Changes to an antibody Fv against a Pyrobaculum iron-sulfur protein

The target is a putative iron-sulfur protein from Pyrobaculum: MYRVEVLWHRCRGCPHCEEATPLFKVVETSQGPKAVVRGAKAAVVGSEELYEVLKAQNRCPSGGIVIKPLRPWIIEP

The starting Fv, numbered sequentially along each chain, is: VH: QVQLQESGPGLVAPSQSLSITCTVSGFSLTSYDVNWVRQPPGKGLEWLGMIDPGGFTIYNSALKSRLSISKDNSKSQVFLKMNSLHTDDTARYYCARDYENAMDYWGQGTTVTVSS VL: DIVLTQSPASLSASVGETVTITCRASGNAYNNLAWYQQKQGKSPQLLVYYASNLLDGVPSRFSGSGSGTQYSLKINSLQPDDFGSYYCQHSGLPYTFGGGTKLEIK

The two are predicted to dock like this:
Amino acid sequence: MYRVEVLWHRCRGCPHCEEATPLFKVVETSQGPKAVVRGAKAAVVGSEELYEVLKAQNRCPSGGIVIKPLRPWIIEP
Amino acid sequence: QVQLQESGPGLVAPSQSLSITCTVSGFSLTSYDVNWVRQPPGKGLEWLGMIDPGGFTIYNSALKSRLSISKDNSKSQVFLKMNSLHTDDTARYYCARDYENAMDYWGQGTTVTVSS
Amino acid sequence: DIVLTQSPASLSASVGETVTITCRASGNAYNNLAWYQQKQGKSPQLLVYYASNLLDGVPSRFSGSGSGTQYSLKINSLQPDDFGSYYCQHSGLPYTFGGGTKLEIK
């Protein structure tokens, strides 16, 4: 299991993640478009979805998609 | 110690604007999203919107034309503005810190009454 | 936007009973579901996030479960301090709340 997070301060609202996989969508914010994953800024995905997330991450020009093993997010504060 | 405290006008006339300030302590506005939630008397909770560390906002879809959320990181303050008030906007208004897409610390709330 | 339907809208129970409150989402919530308790005249308090994670300091008699469109909050061995209102929250953007469940002591 993996925690996937979109860092909006890095996200430029490019369509690349949304085009790579339906797990991502671009939504409008007060400062322009930003990506969400499964409707949120962060989501948990399984190993079967990891390839789709990596496709989106690799296409993000600003490094705005972070993937971490599930255990670190459970421990965080 | 994490704390949030709302400060608002109390009584406001219809068609005017509402301004509420949330003062936070014990955490940085550069590290956490802050949410606004309201609760009309005797009714349920309604999420109004949020502002993230970078200053980006998302609003309740039904209210977004009347809402504005901003902040001053150096003063540890988050601001809610709502225009074109109706009597239906009478509620207790809360700010709350975001934690794992939920709200772990809440202010006491401030009551705003919209009345002629 | 995800609409949450809570049931029951109100519930009376005795101390020591086990109660279950449900929250049905209008679409797959992907475990983006939180539960809150609100006592009369107080701010809401977070109980559960990500469907089943109990916030530190919340008594273990509370538990959250569910997936997809169906989620539940269970309170084992109800205590007098547990009465009040309970809300579920969809924690995908934009956030939405369920209509609430009022838990009253018999």
């Amino acid at each position: 299991m993996y925690r996937v997070e979109v860092l909006w301060h890095r996200c430029r609202g490019c369509p690349h993640c949304e085009e790579a996989t339906p797990l991502f969508k671009v939504v409008e914010t007060s400062q322009g478009p930003k990506a969400v994953v499964r409707g949120a800024k962060a989501a948990v995905v399984g190993s079967e979805e990891l390839y789709e997330v990596l496709k989106a991450q690799n296409r993000c020009p600003s490094g705005g998609i972070v993937i971490k093993p599930l255990r670190p997010w459970i421990i965080e504060p | 110690q994490v704390q949030l405290q709302e400060s608002g006008p109390g009584l406001v006339a219809p068609s005017q604007s509402l301004s509420i300030t949330c003062t936070v302590s014990g955490f940085s506005l550069t590290s956490y999203d802050v949410n606004w939630v309201r609760q009309p008397p005797g009714k349920g909770l309604e999420w109004l919107g949020m502002i993230d560390p970078g200053g980006f906002t998302i609003y309740n879809s039904a209210l977004k034309s009347r809402l504005s959320i901003s902040k001053d990181n150096s003063k540890s303050q988050v601001f809610l503005k709502m225009n074109s008030l109706h009597t239906d906007d009478t509620a207790r208004y809360y700010c709350a810190r975001d934690y794992e897409n939920a709200m772990d610390y809440w202010g006491q709330g401030t009551t705003v009454t919209v009345s002629s | 936007d995800i609409v949450l339907t809570q049931s029951p809208a109100s519930l009376s129970a005795s101390v020591g009973e086990t109660v279950t409150i449900t929250c049905r989402a209008s679409g797959n919530a992907y475990n983006n579901l939180a539960w809150y308790q609100q006592k009369q005249g107080k701010s809401p308090q977070l109980l559960v996030y990500y469907a089943s994670n109990l916030l530190d300091g919340v008594p273990s008699r509370f538990s959250g479960s569910g997936s997809g469109t169906q989620y539940s909050l269970k309170i084992n061995s109800l205590q007098p301090d547990d009465f009040g209102s309970y809300y579920c929250q969809h924690s995908g953007l934009p956030y939405t709340f369920g209509g609430g469940t009022k838990l009253e002591i018999k």

Every structure and outcome here is a computed prediction, not a laboratory measurement.

1. The starting design is the baseline, and it has no reliable pose on the target, so heavy-chain Y99 in CDR-H3 has no known partners. Is heavy-chain Y99D worth synthesizing for tighter binding? No, it is predicted to bind worse. The variant cannot be placed reliably either, so no contact explains the cost of trading a ring for a short acid.

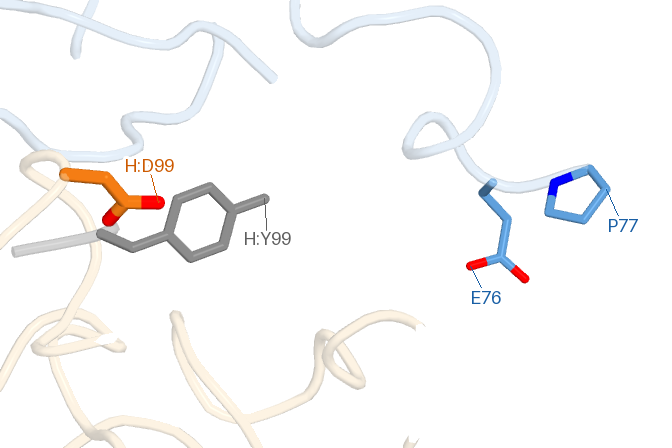
Heavy-chain Y99D is shown with target E76 and P77, with the old side chain gray, the new one orange and target residues blue. Dashes in these pictures mark polar contacts in a single prediction; the discussion ignores those that don't recur across predictions.

2. Light-chain L93 in CDR-L3 also has no assignable contacts. Does heavy-chain Y99D/light-chain L93E strengthen the hold on the target? No, predicted binding gets weaker. The pose stays uncertain, and since Y99D loses ground alone, the effect of the glutamate is unclear.

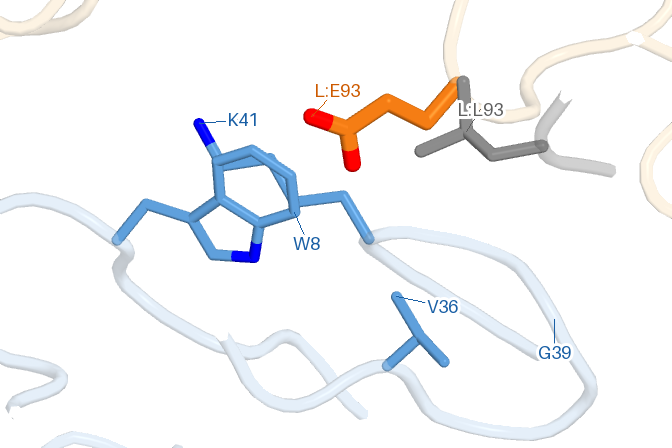
Light-chain L93E is shown with target W8, V36, G39 and K41.

3. Heavy-chain G55R/Y99E puts a long positive side chain in CDR-H2 and an acid in CDR-H3, again with no known contacts to start from. Does it damage binding? It does; modelled binding suffers. No dependable pose emerges. These trials all share an acid at heavy-chain position 99, which may be unwelcome there.

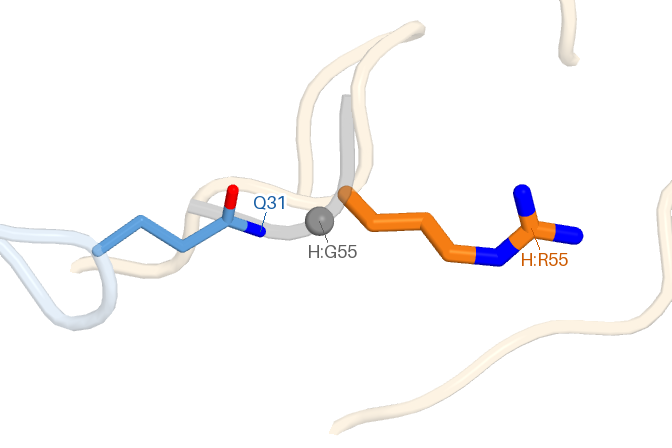
Heavy-chain G55R is shown with target Q31.

4. Heavy-chain F56P/E100I replaces an aromatic residue in CDR-H2 and an acid in CDR-H3, both with unknown partners. Is predicted binding stronger or weaker? Much stronger, and this variant becomes the baseline. A definite pose appears, with heavy-chain P56 against target loop residues W8 and Q31, and heavy-chain I100 against target R3 and W73. Compact, rigid proline may shape CDR-H2 to fit, though this trial does not separate the two changes.

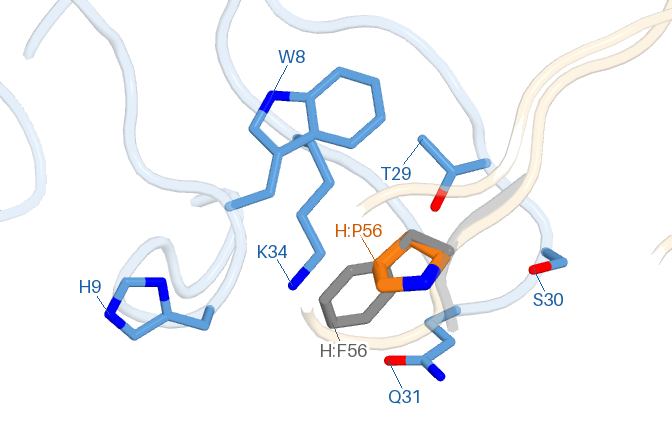
Heavy-chain F56P is shown with target W8, T29, Q31 and their neighbours.

5. Heavy-chain P56 rests on target W8 and Q31. Is heavy-chain P56Y worth making for a tighter grip? No, it is expected to bind far worse. The pose becomes uncertain again, as it is with the original phenylalanine, which suggests that a large ring fits badly or that the loop needs proline's constraint.

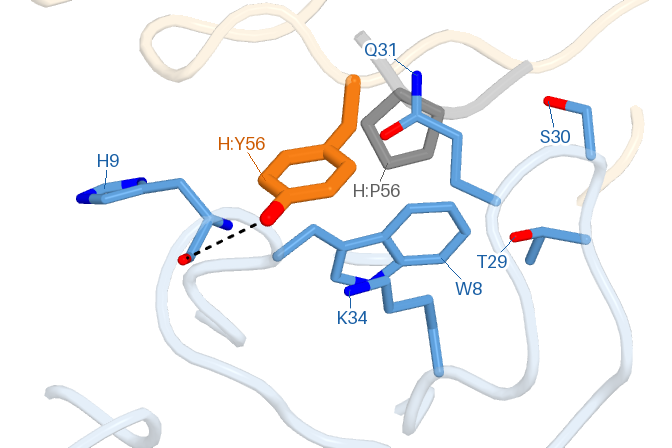
Heavy-chain P56Y is shown with target W8, H9, Q31 and K34.

6. Light-chain L55 in CDR-L2 lies against target I75, while light-chain S91 in CDR-L3 only grazes target A40. Does light-chain L55N/S91Y strengthen the hold? No, predicted binding stays roughly where it is, and the baseline is kept. The asparagine hardly reaches target I75, and the tyrosine still only brushes target A40. Elsewhere, gains and losses may cancel: for example, light-chain Y49 picks up target I75, while heavy-chain N101 loses its hydrogen bond to the backbone of target A42.

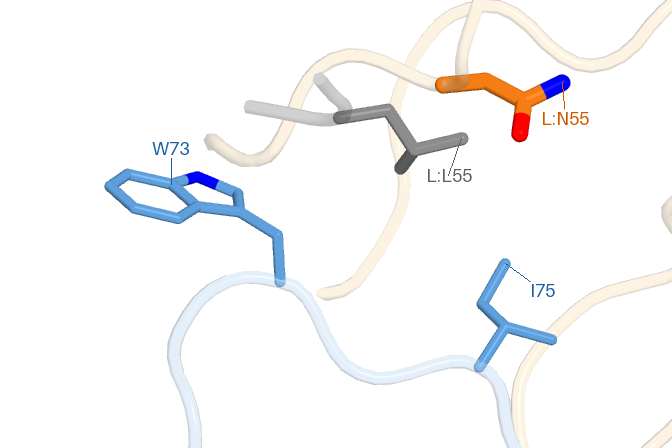
Light-chain L55N is shown with target W73 and I75.

7. Heavy-chain T57 in CDR-H2 hydrogen-bonds to target S30 through both its backbone and its side chain. Does heavy-chain T57E harm binding? It does; computed binding declines. The backbone bonds survive, but the glutamate side chain merely leans on the serine. Threonine's short hydroxyl probably sits at a bonding distance that the longer acid cannot match.

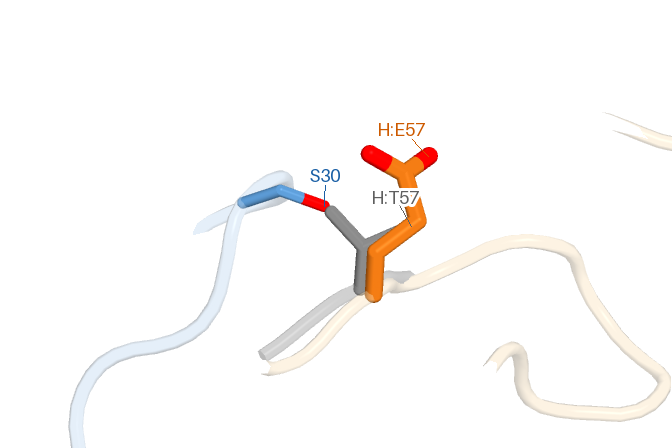
Heavy-chain T57E is shown with target S30.

8. Light-chain N32 in CDR-L1 hydrogen-bonds to the backbone of target R38. Does light-chain N32Q make predicted binding stronger or weaker? Stronger, and the change joins the baseline. Glutamine keeps that bond, and heavy-chain P56 gains contact with target T29. The longer amide may let the Fv settle more comfortably, although the local contacts do not explain the gain.

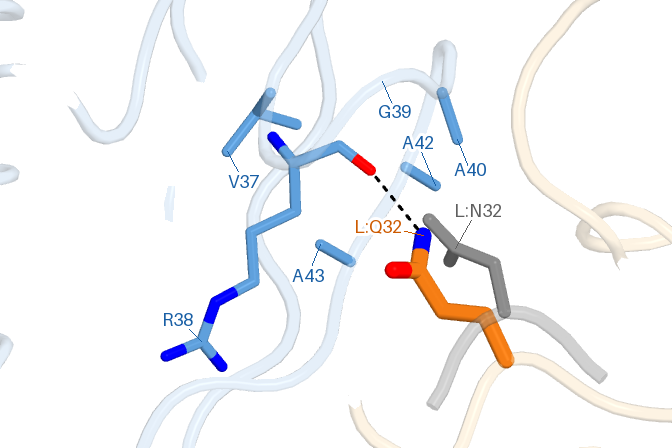
Light-chain N32Q is shown with target R38, G39, A40 and A42.

9. In this baseline, heavy-chain P56 touches target W8, T29 and Q31. Is heavy-chain P56Y worth synthesizing now? No, its predicted binding is far worse. This time a pose holds, with tyrosine against target W8, H9, Q31 and K34. However, heavy-chain Y99 loses its hydrogen bond to the backbone of target I74, and light-chain L55 leaves target I75. The ring may make room for itself by shifting the rest of the interface.

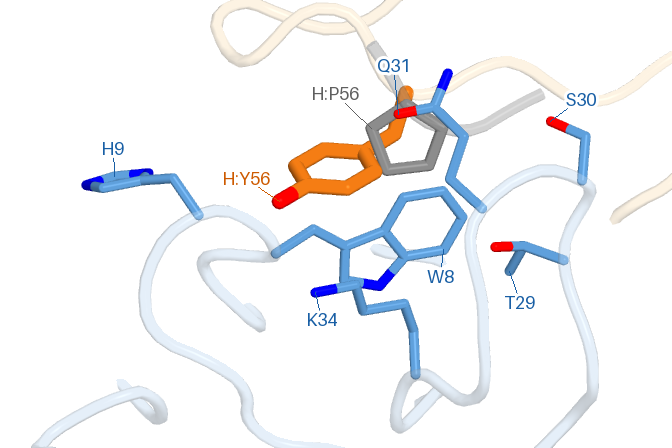
Heavy-chain P56Y is shown with target W8, H9, T29, Q31 and K34.

10. Heavy-chain D33 in CDR-H1 forms a salt bridge with target K41. Does heavy-chain D33F tighten the grip? No, modelled binding gets much weaker. The Fv no longer has a trustworthy placement, plausibly because a bulky, uncharged ring cannot replace the acid that balances the lysine's charge.

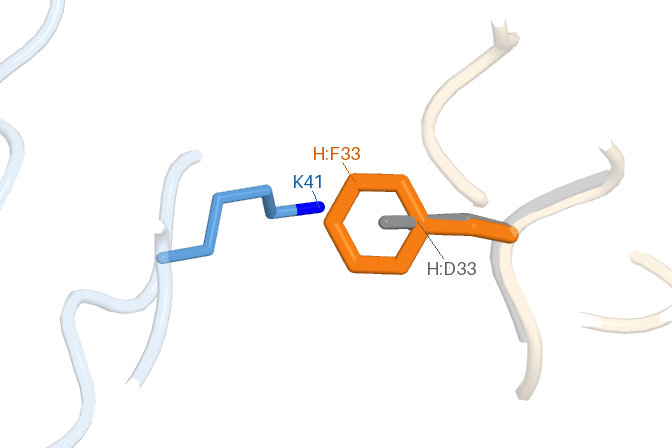
Heavy-chain D33F is shown with target K41, with the variant laid onto the earlier design's pose.

11. Heavy-chain I100 sits against target R3 and W73, and light-chain Y30 in CDR-L1 against target R38. Does heavy-chain I100E/light-chain Y30D damage binding? It doesn't; predicted binding improves greatly, and both changes enter the baseline. Heavy-chain E100, the original residue restored, forms a salt bridge with target R3, and light-chain D30 forms one with target R38, each still lying against its arginine. Light-chain Q32 also gains a hydrogen bond to the backbone of target A42, and new packing appears at target A40 and A43, while some contacts with target W73, I74 and I75 go. Charge pairing probably outweighs those losses, but neither change can be credited alone.

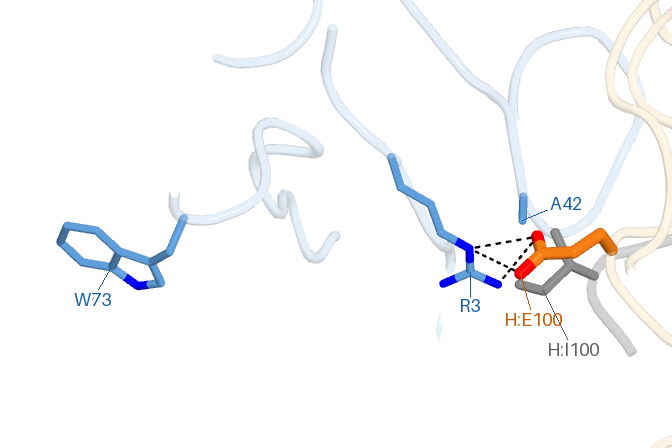
Heavy-chain I100E is shown with target R3, A42 and W73.

12. Heavy-chain D33 presses against target K41 and pairs with its charge, while heavy-chain G54 in CDR-H2 just skims target Q31. Is heavy-chain D33L/G54Q expected to be stronger or weaker? Much weaker. Leucine still touches the lysine but cannot form the salt bridge, and glutamine reaches target H9. Taken with heavy-chain D33F, this points to the lost charge, although the glutamine may contribute.

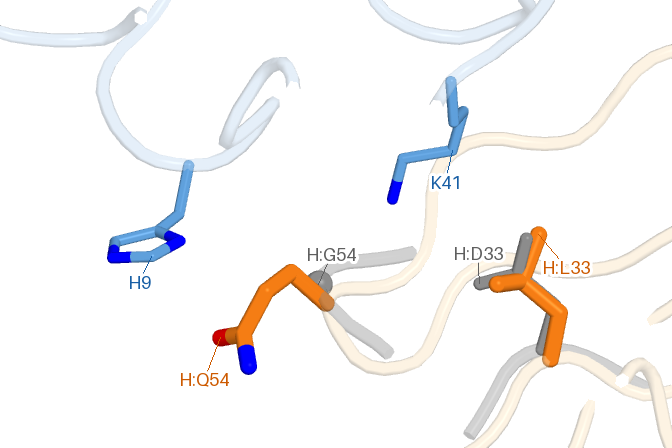
Heavy-chain D33L/G54Q is shown with target H9 and K41.

13. With both target arginines paired, heavy-chain P56 contacts target W8 and Q31. Is heavy-chain P56Y worth making in this setting? No, it is again predicted to bind far worse. Tyrosine adds target K34, but packing is lost between heavy-chain D33, D52 and N101 and target K41, W8 and A40, respectively. The same result on different baselines suggests that the difficulty lies at this position itself.

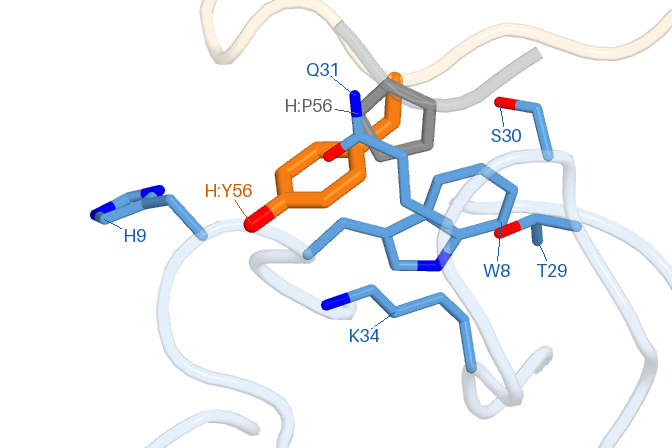
Heavy-chain P56Y is shown with target W8, Q31, K34 and nearby residues.

14. In CDR-H2, heavy-chain D52 touches target W8 and forms a salt bridge with target K41, while heavy-chain P56 meets target W8 and Q31. Does heavy-chain D52I/P56Q strengthen the hold? No, computed binding falls sharply. No reliable pose remains. Removing one of the lysine's acidic partners, loosening the loop, or both could be responsible.

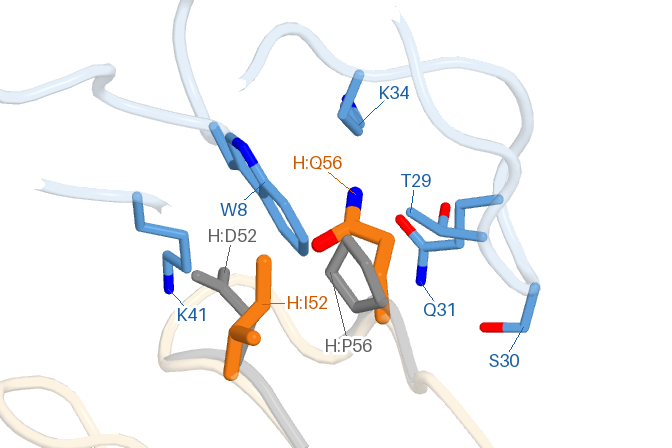
Heavy-chain D52I/P56Q is shown with target W8, Q31 and K41, with the variant laid onto the earlier design's pose.

15. Heavy-chain T57 hydrogen-bonds to target S30, and light-chain D30 pairs with the charge of target R38. Does heavy-chain T57E/light-chain D30Y hurt binding? It does; predicted binding suffers. Both new residues touch the same partners, but the side-chain hydrogen bond and the salt bridge are gone, along with some packing elsewhere. Those losses probably outweigh a new contact between light-chain L93 and target K41. Because T57E is harmful alone, the tyrosine's share is uncertain.

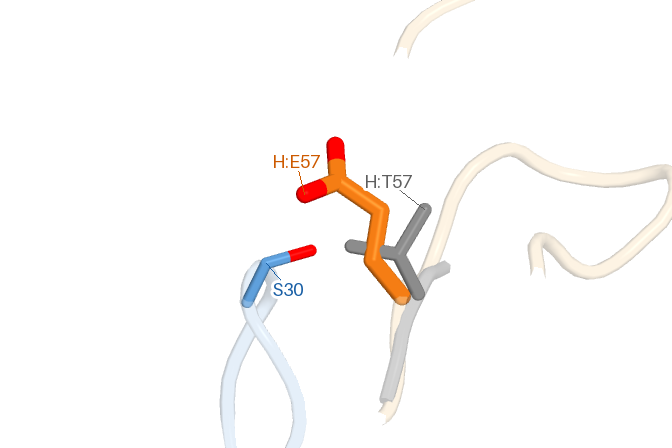
Heavy-chain T57E is shown with target S30.

The best design is the baseline from trial 11, which carries heavy-chain F56P and light-chain Y30D/N32Q and is predicted to bind far better than the start, with a well-defined interface: VH: QVQLQESGPGLVAPSQSLSITCTVSGFSLTSYDVNWVRQPPGKGLEWLGMIDPGGPTIYNSALKSRLSISKDNSKSQVFLKMNSLHTDDTARYYCARDYENAMDYWGQGTTVTVSS VL: DIVLTQSPASLSASVGETVTITCRASGNADNQLAWYQQKQGKSPQLLVYYASNLLDGVPSRFSGSGSGTQYSLKINSLQPDDFGSYYCQHSGLPYTFGGGTKLEIK

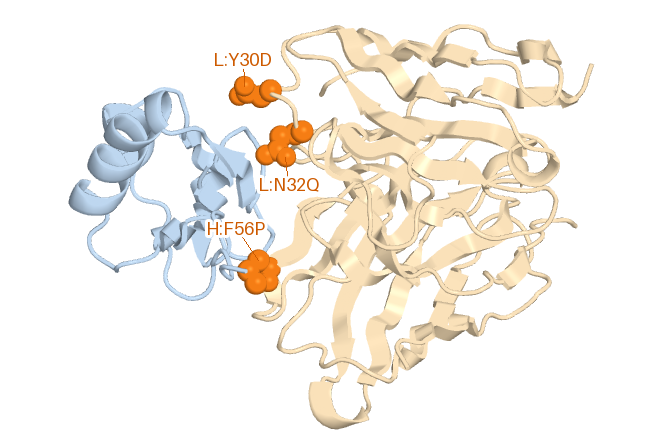
The whole final complex is shown with the target pale blue, the binder pale orange and the side chains that differ from the start as orange spheres.

The predictions favor acids facing this target's positive side chains: heavy-chain D33 and D52 at target K41, heavy-chain E100 at target R3, and light-chain D30 at target R38. They also favor a compact proline at heavy-chain position 56 against target W8 and Q31, the hydroxyl of heavy-chain T57 at target S30, and the longer amide of light-chain Q32 at the backbone of target R38 and A42.

Positions never varied alone complete the modelled interface. Nonpolar heavy-chain I58 and light-chain L93 rest on target W8, light-chain Y50 lies on target A43 and V44, and heavy-chain N101 hydrogen-bonds to the backbone of target A42.

The predictions argue against tyrosine at heavy-chain position 56 and against hydrophobic replacements for the acids around target K41. Negative charge appears to help only where it meets a positive partner, since acids at heavy-chain position 57 and, in the starting design, position 99 lower predicted binding.